Student: The target is an Lrp/AsnC family transcriptional regulator from a Euryarchaeota archaeon: MLHLTQAFVLINVEKGRVKEVLERLKEVEEVLEVDAVTGAYDIIALVRAPDEEALTRDVLLGKIHNIPGITETSTAIILEV

The starting antibody Fv, numbered sequentially along each chain, is: VH: QVQLVQSGAEVKKPGSSVKVSCKASGGSISRMIISWVRQAPGQGLEWMGWIAGYSGRTNYAQKFQGRVIITADESSNTAYMELNSLKSEDTAVYYCAKRGWYYNDSSDSYTLIGESIWGQGTMVTVSS VL: DIVLTQTPLSLPVSLGDQASISCRSSQSLLGYRGDSYLHWYLQKPGQSPKLLIYKASNRYSGVPDRFSGSGSGTDFTLKISRVEAEDLGVYFCSQAYNPSLITFGAGTKLELK

Structure prediction before any mutation:
Amino acid sequence: MLHLTQAFVLINVEKGRVKEVLERLKEVEEVLEVDAVTGAYDIIALVRAPDEEALTRDVLLGKIHNIPGITETSTAIILEV
Amino acid sequence: QVQLVQSGAEVKKPGSSVKVSCKASGGSISRMIISWVRQAPGQGLEWMGWIAGYSGRTNYAQKFQGRVIITADESSNTAYMELNSLKSEDTAVYYCAKRGWYYNDSSDSYTLIGESIWGQGTMVTVSS
Amino acid sequence: DIVLTQTPLSLPVSLGDQASISCRSSQSLLGYRGDSYLHWYLQKPGQSPKLLIYKASNRYSGVPDRFSGSGSGTDFTLKISRVEAEDLGVYFCSQAYNPSLITFGAGTKLELK
Repeated sequence: MLHLTQAFVLINVEKGRVKEVLERLKEVEEVLEVDAVTGAYDIIALVRAPDEEALTRDVLLGKIHNIPGITETSTAIILEV
Repeated sequence: QVQLVQSGAEVKKPGSSVKVSCKASGGSISRMIISWVRQAPGQGLEWMGWIAGYSGRTNYAQKFQGRVIITADESSNTAYMELNSLKSEDTAVYYCAKRGWYYNDSSDSYTLIGESIWGQGTMVTVSS
Repeated sequence: DIVLTQTPLSLPVSLGDQASISCRSSQSLLGYRGDSYLHWYLQKPGQSPKLLIYKASNRYSGVPDRFSGSGSGTDFTLKISRVEAEDLGVYFCSQAYNPSLITFGAGTKLELK
């Protein structure tokens, strides 16, 4: 059985850049869902990666953090309960 | 509207290599994720790997690791799949396909929906 | 790898018949929000595959309502309420639960008796 690490990546963006960042998140191969939201963050992305190391180094640092317009991210690993 | 147009059929000898092209129109390849999928005569679909056009990052199915090289060239808006050390069992139609997304404009959301756009296929025949 | 097993491999029909095709996954494809990451494709003779159903039950744009998908987790079904000539071809299920490693079922050939 293949067990993948799932996470919500909570994203804030520069004013007026939500749609631009939504479009760029589709280019990240580990991203499955992307939603514009209200509240403390502007965007929630659902991601799935082989493990936590791949999620952190490859997806977050290597890809998402490089998208212009992102001001902050917060990652919530989805627990299997 | 995005279209993918592939290079023409090829006949190759065992031990040689083939490089199939997949030219995108209606969108930039640097913003696409392109998979390569093959189908041997009378057989099913076999996923070979993908490339993320923005980063150039690839992932290959284990069966093809070490033999397949997938690349993308932004200036020509074209993805390529090169398969080395060809054998007769590599005779197949080779497809490129673009990862699809459904956009819900009432919620400003995207969800992954599989391979929504496919090239026309490229027949590669490997025979002596 | 996530293995998808389709049954039957061949389904002979007459035009107007109801058809049912099964796909079983080696592990659950169920996502956090209850969606299953299973897709169906139709490959007509001499053509490329085309997306038919996404996330188990959602018809892709332009797909007639005689096609319906159902199932969740590991067991999935594609039904055609009344088969038309344009529906003949090979049906494949595919999973995108692992977005970095796509797999396909072996296919089900829908053909005339």

Tutor: All structures and effects on binding here are a model's predictions, not measurements.

Student: Should heavy Y54S + Y103D go into the affinity-maturation round?

Tutor: Yes; the pair is predicted to boost binding and becomes the working design. In CDR-H2, serine still rests against target E27, as tyrosine did. In CDR-H3, Y103 had no lasting contact, whereas D103 forms a salt bridge with target K26, despite nearby E23. Heavy D108 also gains a bridge to target K19, and heavy W101 and S109 gain hydrogen bonds. The charge pairing plausibly helps, but neither mutation is tested alone.

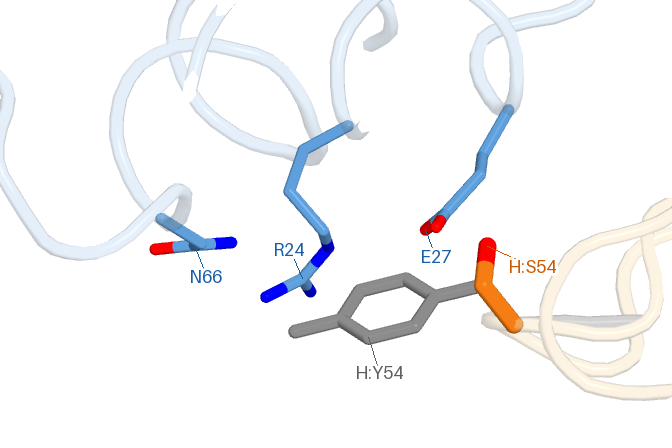
Heavy Y54S near target R24, E27 and N66, with the old side chain gray, the new one orange and target residues blue. These views use one predicted model apiece and draw its polar contacts as dashes; the description keeps to bonds found in a majority of the models.

Student: Is heavy T111L + light Y37N an upgrade?

Tutor: No, a predicted downgrade. Heavy T111 in CDR-H3 and light Y37 in CDR-L1 both hydrogen-bond to target E33, and Y37 also lies against target L32 and R48. Leucine touches E33 but cannot donate that bond, while the shorter asparagine only grazes R48. Losing both bonds and the ring's packing probably costs, though the blame cannot be divided.

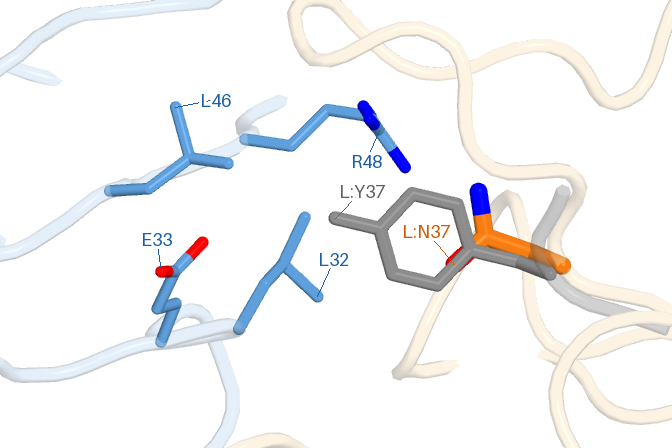
Light Y37N beside target L32, E33, L46 and R48.

Student: Good or bad for binding: light A96F?

Tutor: Neither, in the prediction. This CDR-L3 alanine only brushes target L32, and the much larger phenylalanine does no more. The bridge from heavy D103 to target K26 drops out, with no evident penalty.

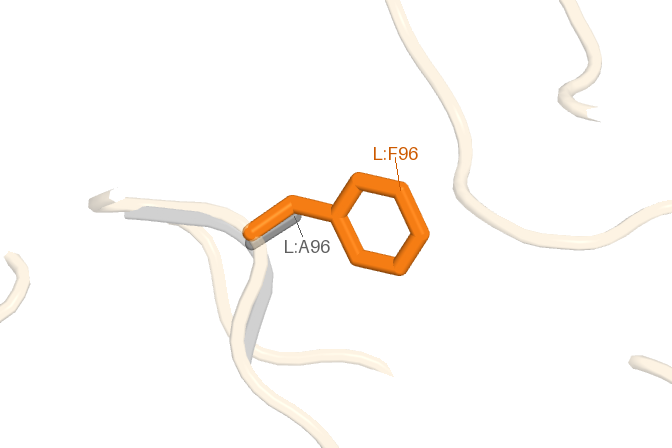
Light A96F, with no target residue close enough to be drawn.

Student: Would light S100D hurt how this binder sticks to the target?

Tutor: Yes, it's predicted to hurt. The CDR-L3 serine hardly reaches target E30, but aspartate presses a negative charge against that glutamate. Repulsion is the likely cause, and hydrogen bonds from heavy W101 and T111 disappear too.

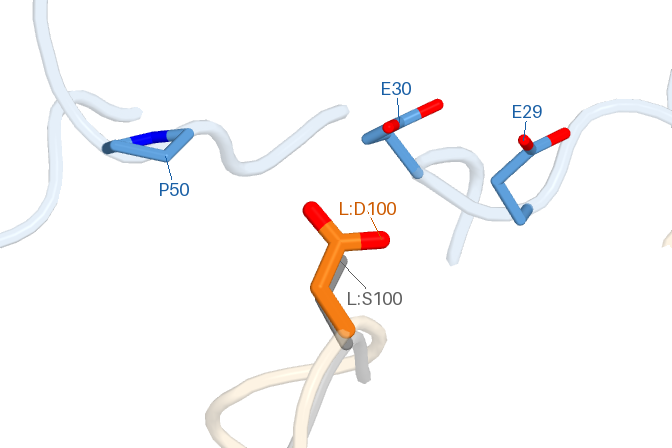
Light S100D near target E29, E30 and P50.

Student: Does light Y37F + S100R belong in the maturation round?

Tutor: It's optional; predicted binding seems unaffected, so the working design stays. Phenylalanine keeps the contact with target L32 but loses R48 and, lacking a hydroxyl, the bond to E33. Heavy T111 lets go of E33 as well. Arginine forms salt bridges with target E30 and D58, though it approaches the positive K63. Gains and losses may cancel, but this variant cannot separate them.

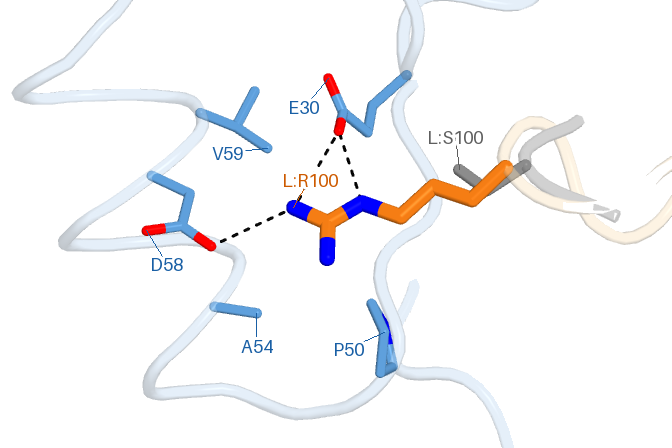
Light S100R among target E30, P50, A54, D58 and V59.

Student: Is heavy D105E an upgrade?

Tutor: No, more of a sidegrade in the model. Neither acid makes a persistent target contact from this CDR-H3 position, so lengthening the side chain has little to act on.

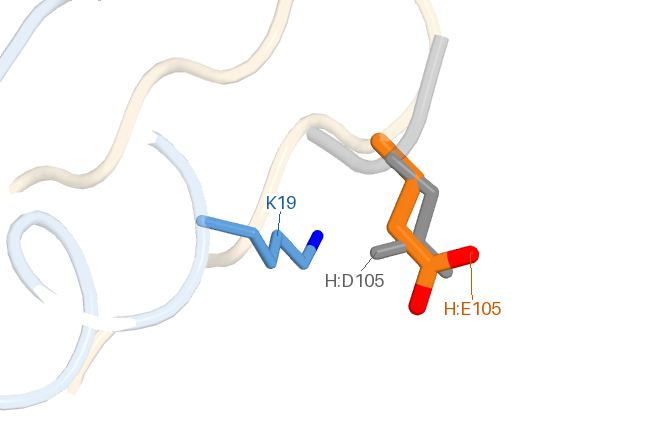
Heavy D105E with target K19.

Student: Is heavy I33K good or bad for binding?

Tutor: Bad, by the prediction. This CDR-H1 isoleucine sits against target E27 and E29. Lysine might seem suited to two glutamates, but it forms no salt bridge and keeps only the E29 contact. The fit of the compact, branched side chain seems to matter more than charge here.

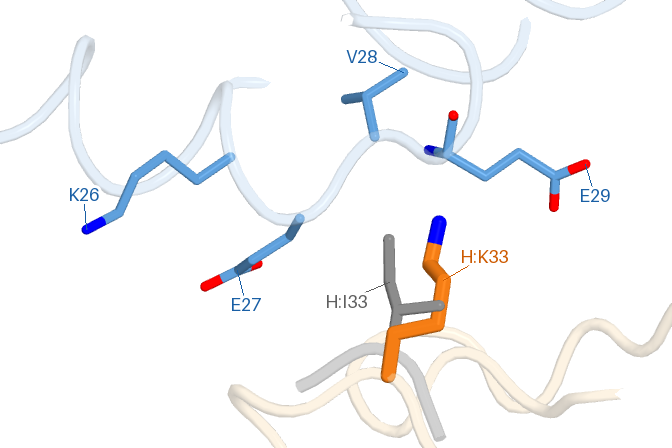
Heavy I33K beside target K26, E27, V28 and E29.

Student: Would heavy W101Y + light S100M hurt binding?

Tutor: No, likely no real effect, and the pair is left out. The CDR-H3 tryptophan covers target K26, V31 and L32 and hydrogen-bonds to the K26 backbone; tyrosine keeps only the packing against K26. Methionine reaches target E29 and E30 more fully than serine, without aspartate's charge. It may be compensating, so we cannot conclude that the tryptophan is dispensable.

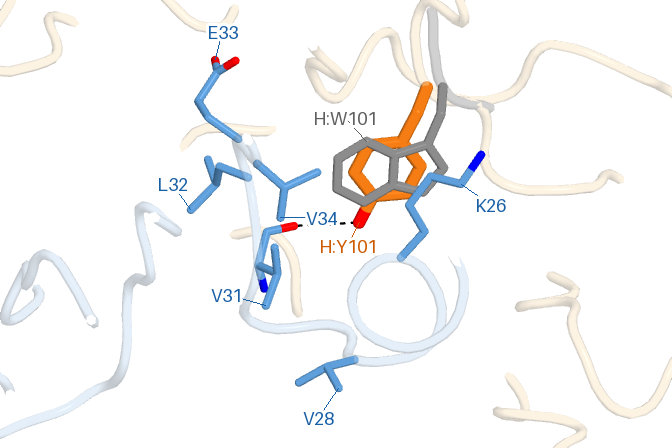
Heavy W101Y near target K26, V31 and L32.

Student: Should heavy I33W go forward into maturation?

Tutor: No; it is predicted to undermine binding severely. Like lysine, tryptophan keeps target E29 and loses E27. Heavy S54 also comes away from E27, and heavy Y110 stops packing against target E23. The bulky ring probably disturbs its neighbors, again suggesting a site that suits isoleucine's shape.

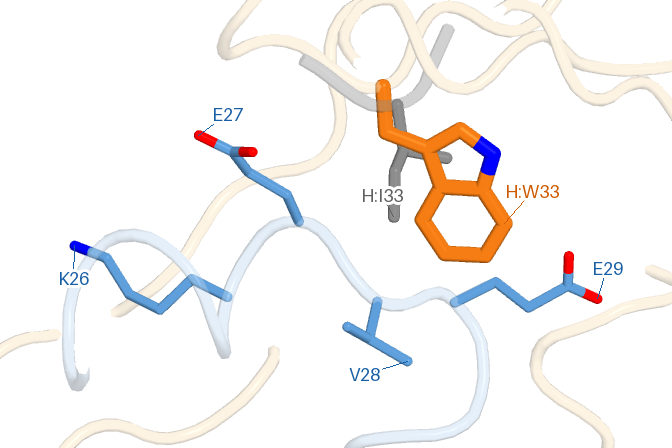
Heavy I33W beside target K26, E27, V28 and E29.

Student: Is light P99G an upgrade?

Tutor: No, a large predicted downgrade. The CDR-L3 proline nestles against target E30 and L32, whereas glycine scarcely meets E29 and L32. Heavy Y110 and T111 lose contacts too. Proline supplies both a nonpolar surface and a restrained backbone, so glycine probably leaves a gap and a looser loop.

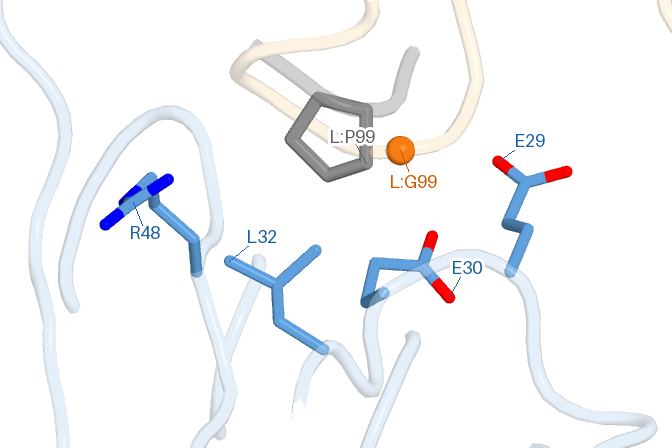
Light P99G near target E29, E30, L32 and R48.

Student: Good or bad for binding: heavy Y110H?

Tutor: Neither good nor bad, as modelled. Histidine gives up tyrosine's hydrogen bonds to target K19 and E23 and makes one to K26, while a few neighboring polar contacts fade. It still lies against target L22, K26 and V34 and keeps the backbone hydrogen bond with V34. Those shared features may be what counts at this CDR-H3 position.

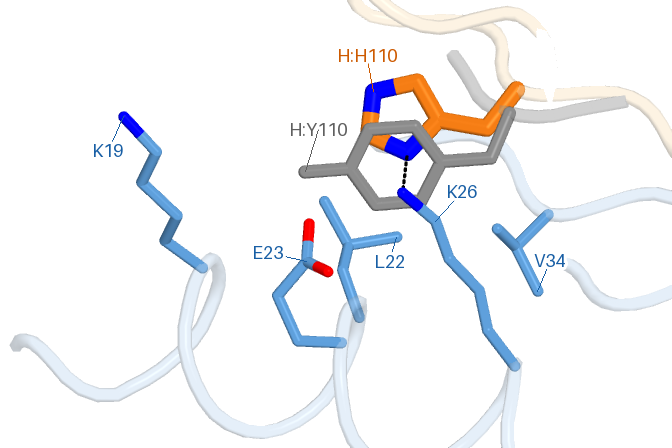
Heavy Y110H among target K19, L22, E23, K26 and V34.

Student: Would light Y97F weaken the binder's hold?

Tutor: No, the model expects little effect. Either ring in CDR-L3 rests on target L4 and R48. The hydrogen bond to R48 comes from the binder's backbone, so it survives removal of the hydroxyl.

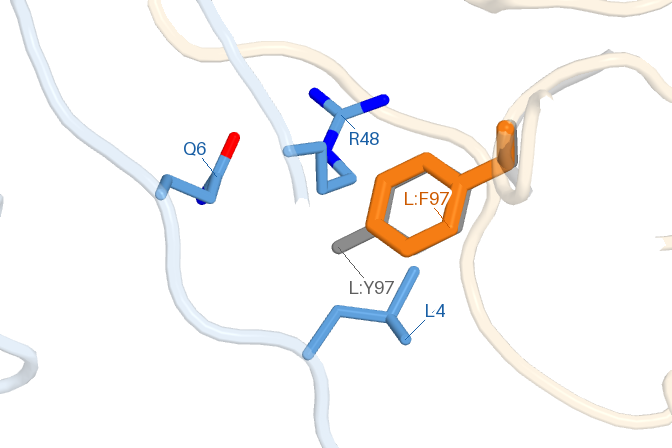
Light Y97F beside target L4, Q6 and R48.

Student: Should heavy L112F + light R33S join the maturation round?

Tutor: No; the pair looks set to undermine binding. In CDR-H3, phenylalanine keeps leucine's packing and backbone hydrogen bond with target L32. In CDR-L1, serine loses arginine's salt bridge to target D35, and heavy S109 trades its hydrogen bond to D35 for simple contact. That points to the loss of partners for D35, although a poorer fit of phenylalanine cannot be excluded.

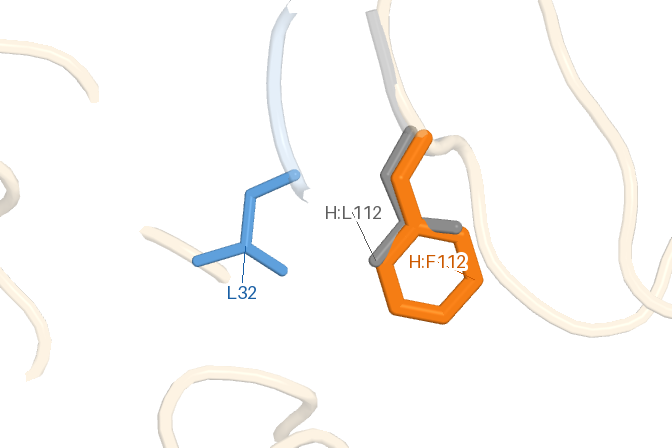
Heavy L112F against target L32.

Student: Is light K55R an upgrade?

Tutor: No, a predicted sidegrade. Both bases in CDR-L2 form a salt bridge with target E33. Arginine adds a hydrogen bond to the target L32 backbone, but heavy W101 and D103 lose their bonds to target K26. Either positive side chain seems to serve.

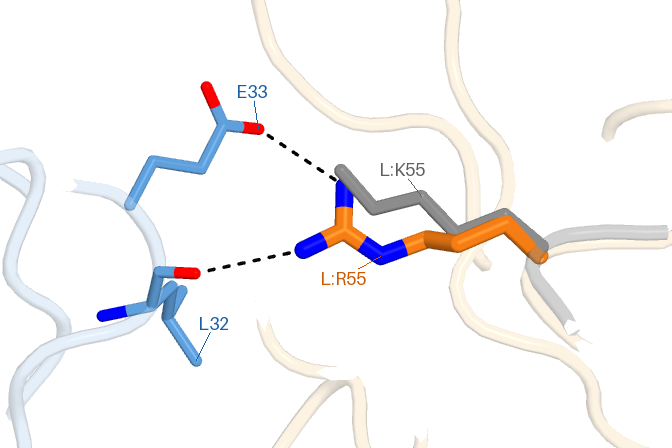
Light K55R near target L32 and E33.

Student: Heavy R57S: good or bad for binding?

Tutor: Good, in the prediction, and it joins the working design. The CDR-H2 arginine hydrogen-bonds to the target G62 backbone, but holds its positive charge near target K63. Serine gives up that bond and hydrogen-bonds to target E29 and K63 instead. A small neutral hydroxyl can partner either charge, and it probably relieves the repulsion.

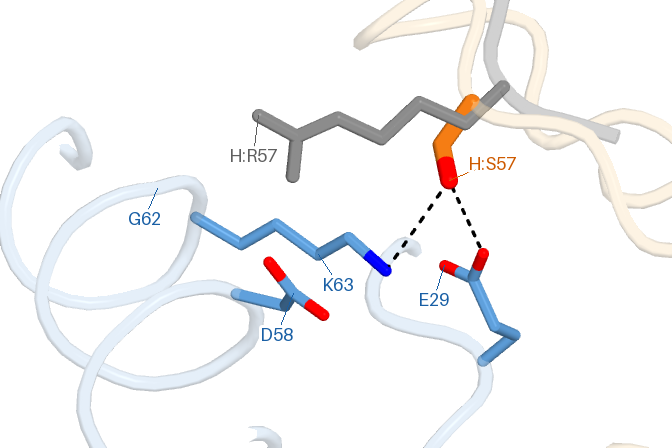
Heavy R57S near target E29, D58, G62 and K63.

Student: Would heavy W50R hurt how it sticks?

Tutor: No, it should help, actually, according to the model, so it is carried forward too. The CDR-H2 tryptophan simply lies against target E29. Arginine preserves that contact and adds a salt bridge. It also comes near target K63, but here the direct pairing with a glutamate apparently outweighs the repulsion.

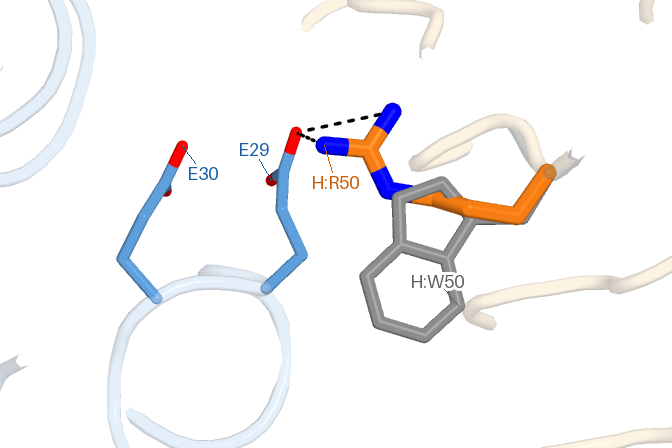
Heavy W50R beside target E29 and E30.

Student: On this working design, should light A96F go into maturation?

Tutor: Optional; predicted binding again seems unaffected, so alanine stays. Even with the altered CDR-H2, both side chains merely skim target L32.

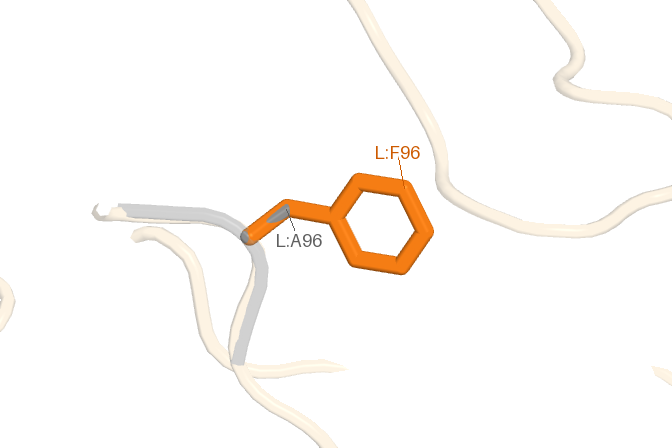
Light A96F on the updated design, with no target residue near enough to be drawn.

Student: Which design comes out best?

Tutor: The one carrying heavy W50R + Y54S + R57S + Y103D, with the light chain unchanged. It is predicted to bind far better than the start, with a confidently modelled interface: VH: QVQLVQSGAEVKKPGSSVKVSCKASGGSISRMIISWVRQAPGQGLEWMGRIAGSSGSTNYAQKFQGRVIITADESSNTAYMELNSLKSEDTAVYYCAKRGWYDNDSSDSYTLIGESIWGQGTMVTVSS VL: DIVLTQTPLSLPVSLGDQASISCRSSQSLLGYRGDSYLHWYLQKPGQSPKLLIYKASNRYSGVPDRFSGSGSGTDFTLKISRVEAEDLGVYFCSQAYNPSLITFGAGTKLELK

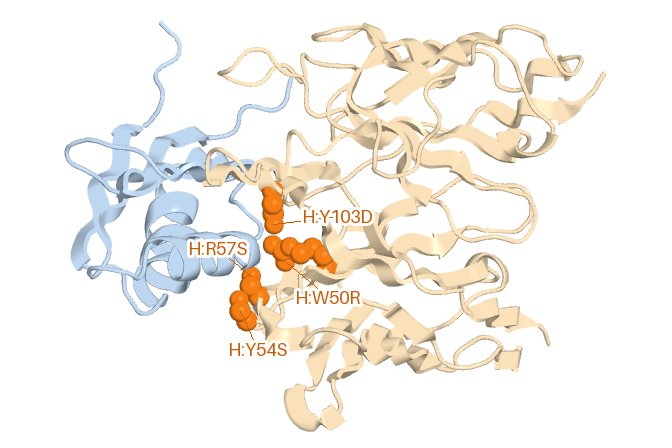
The final complex, with the target pale blue, the binder pale orange and side chains that differ from the start as orange spheres.

Student: What does this target want from a binder?

Tutor: The predictions favor a CDR-H3 that runs along the target strand, with heavy D108, Y110 and L112 making backbone hydrogen bonds to target A36, V34 and L32. Around it they favor close packing: isoleucine at heavy 33, proline at light 99, and rings at heavy 110 and light 97, where the hydroxyl appears optional.

They also favor well-placed polar partners. Target E29 suits arginine at heavy 50 and serine at heavy 57, and target E33 takes a base at light 55. On the evidence of paired mutations only, they lean toward an acid at heavy 103 for target K26, hydrogen-bond donors at heavy 111 and light 37 for target E33, and arginine at light 33 for target D35.

They argue against an acid at light 100 beside target E30, arginine at heavy 57 beside target K63, long or bulky side chains at heavy 33, and glycine at light 99. Extra size at light 96 or heavy 105, which make little or no target contact, is predicted to gain nothing.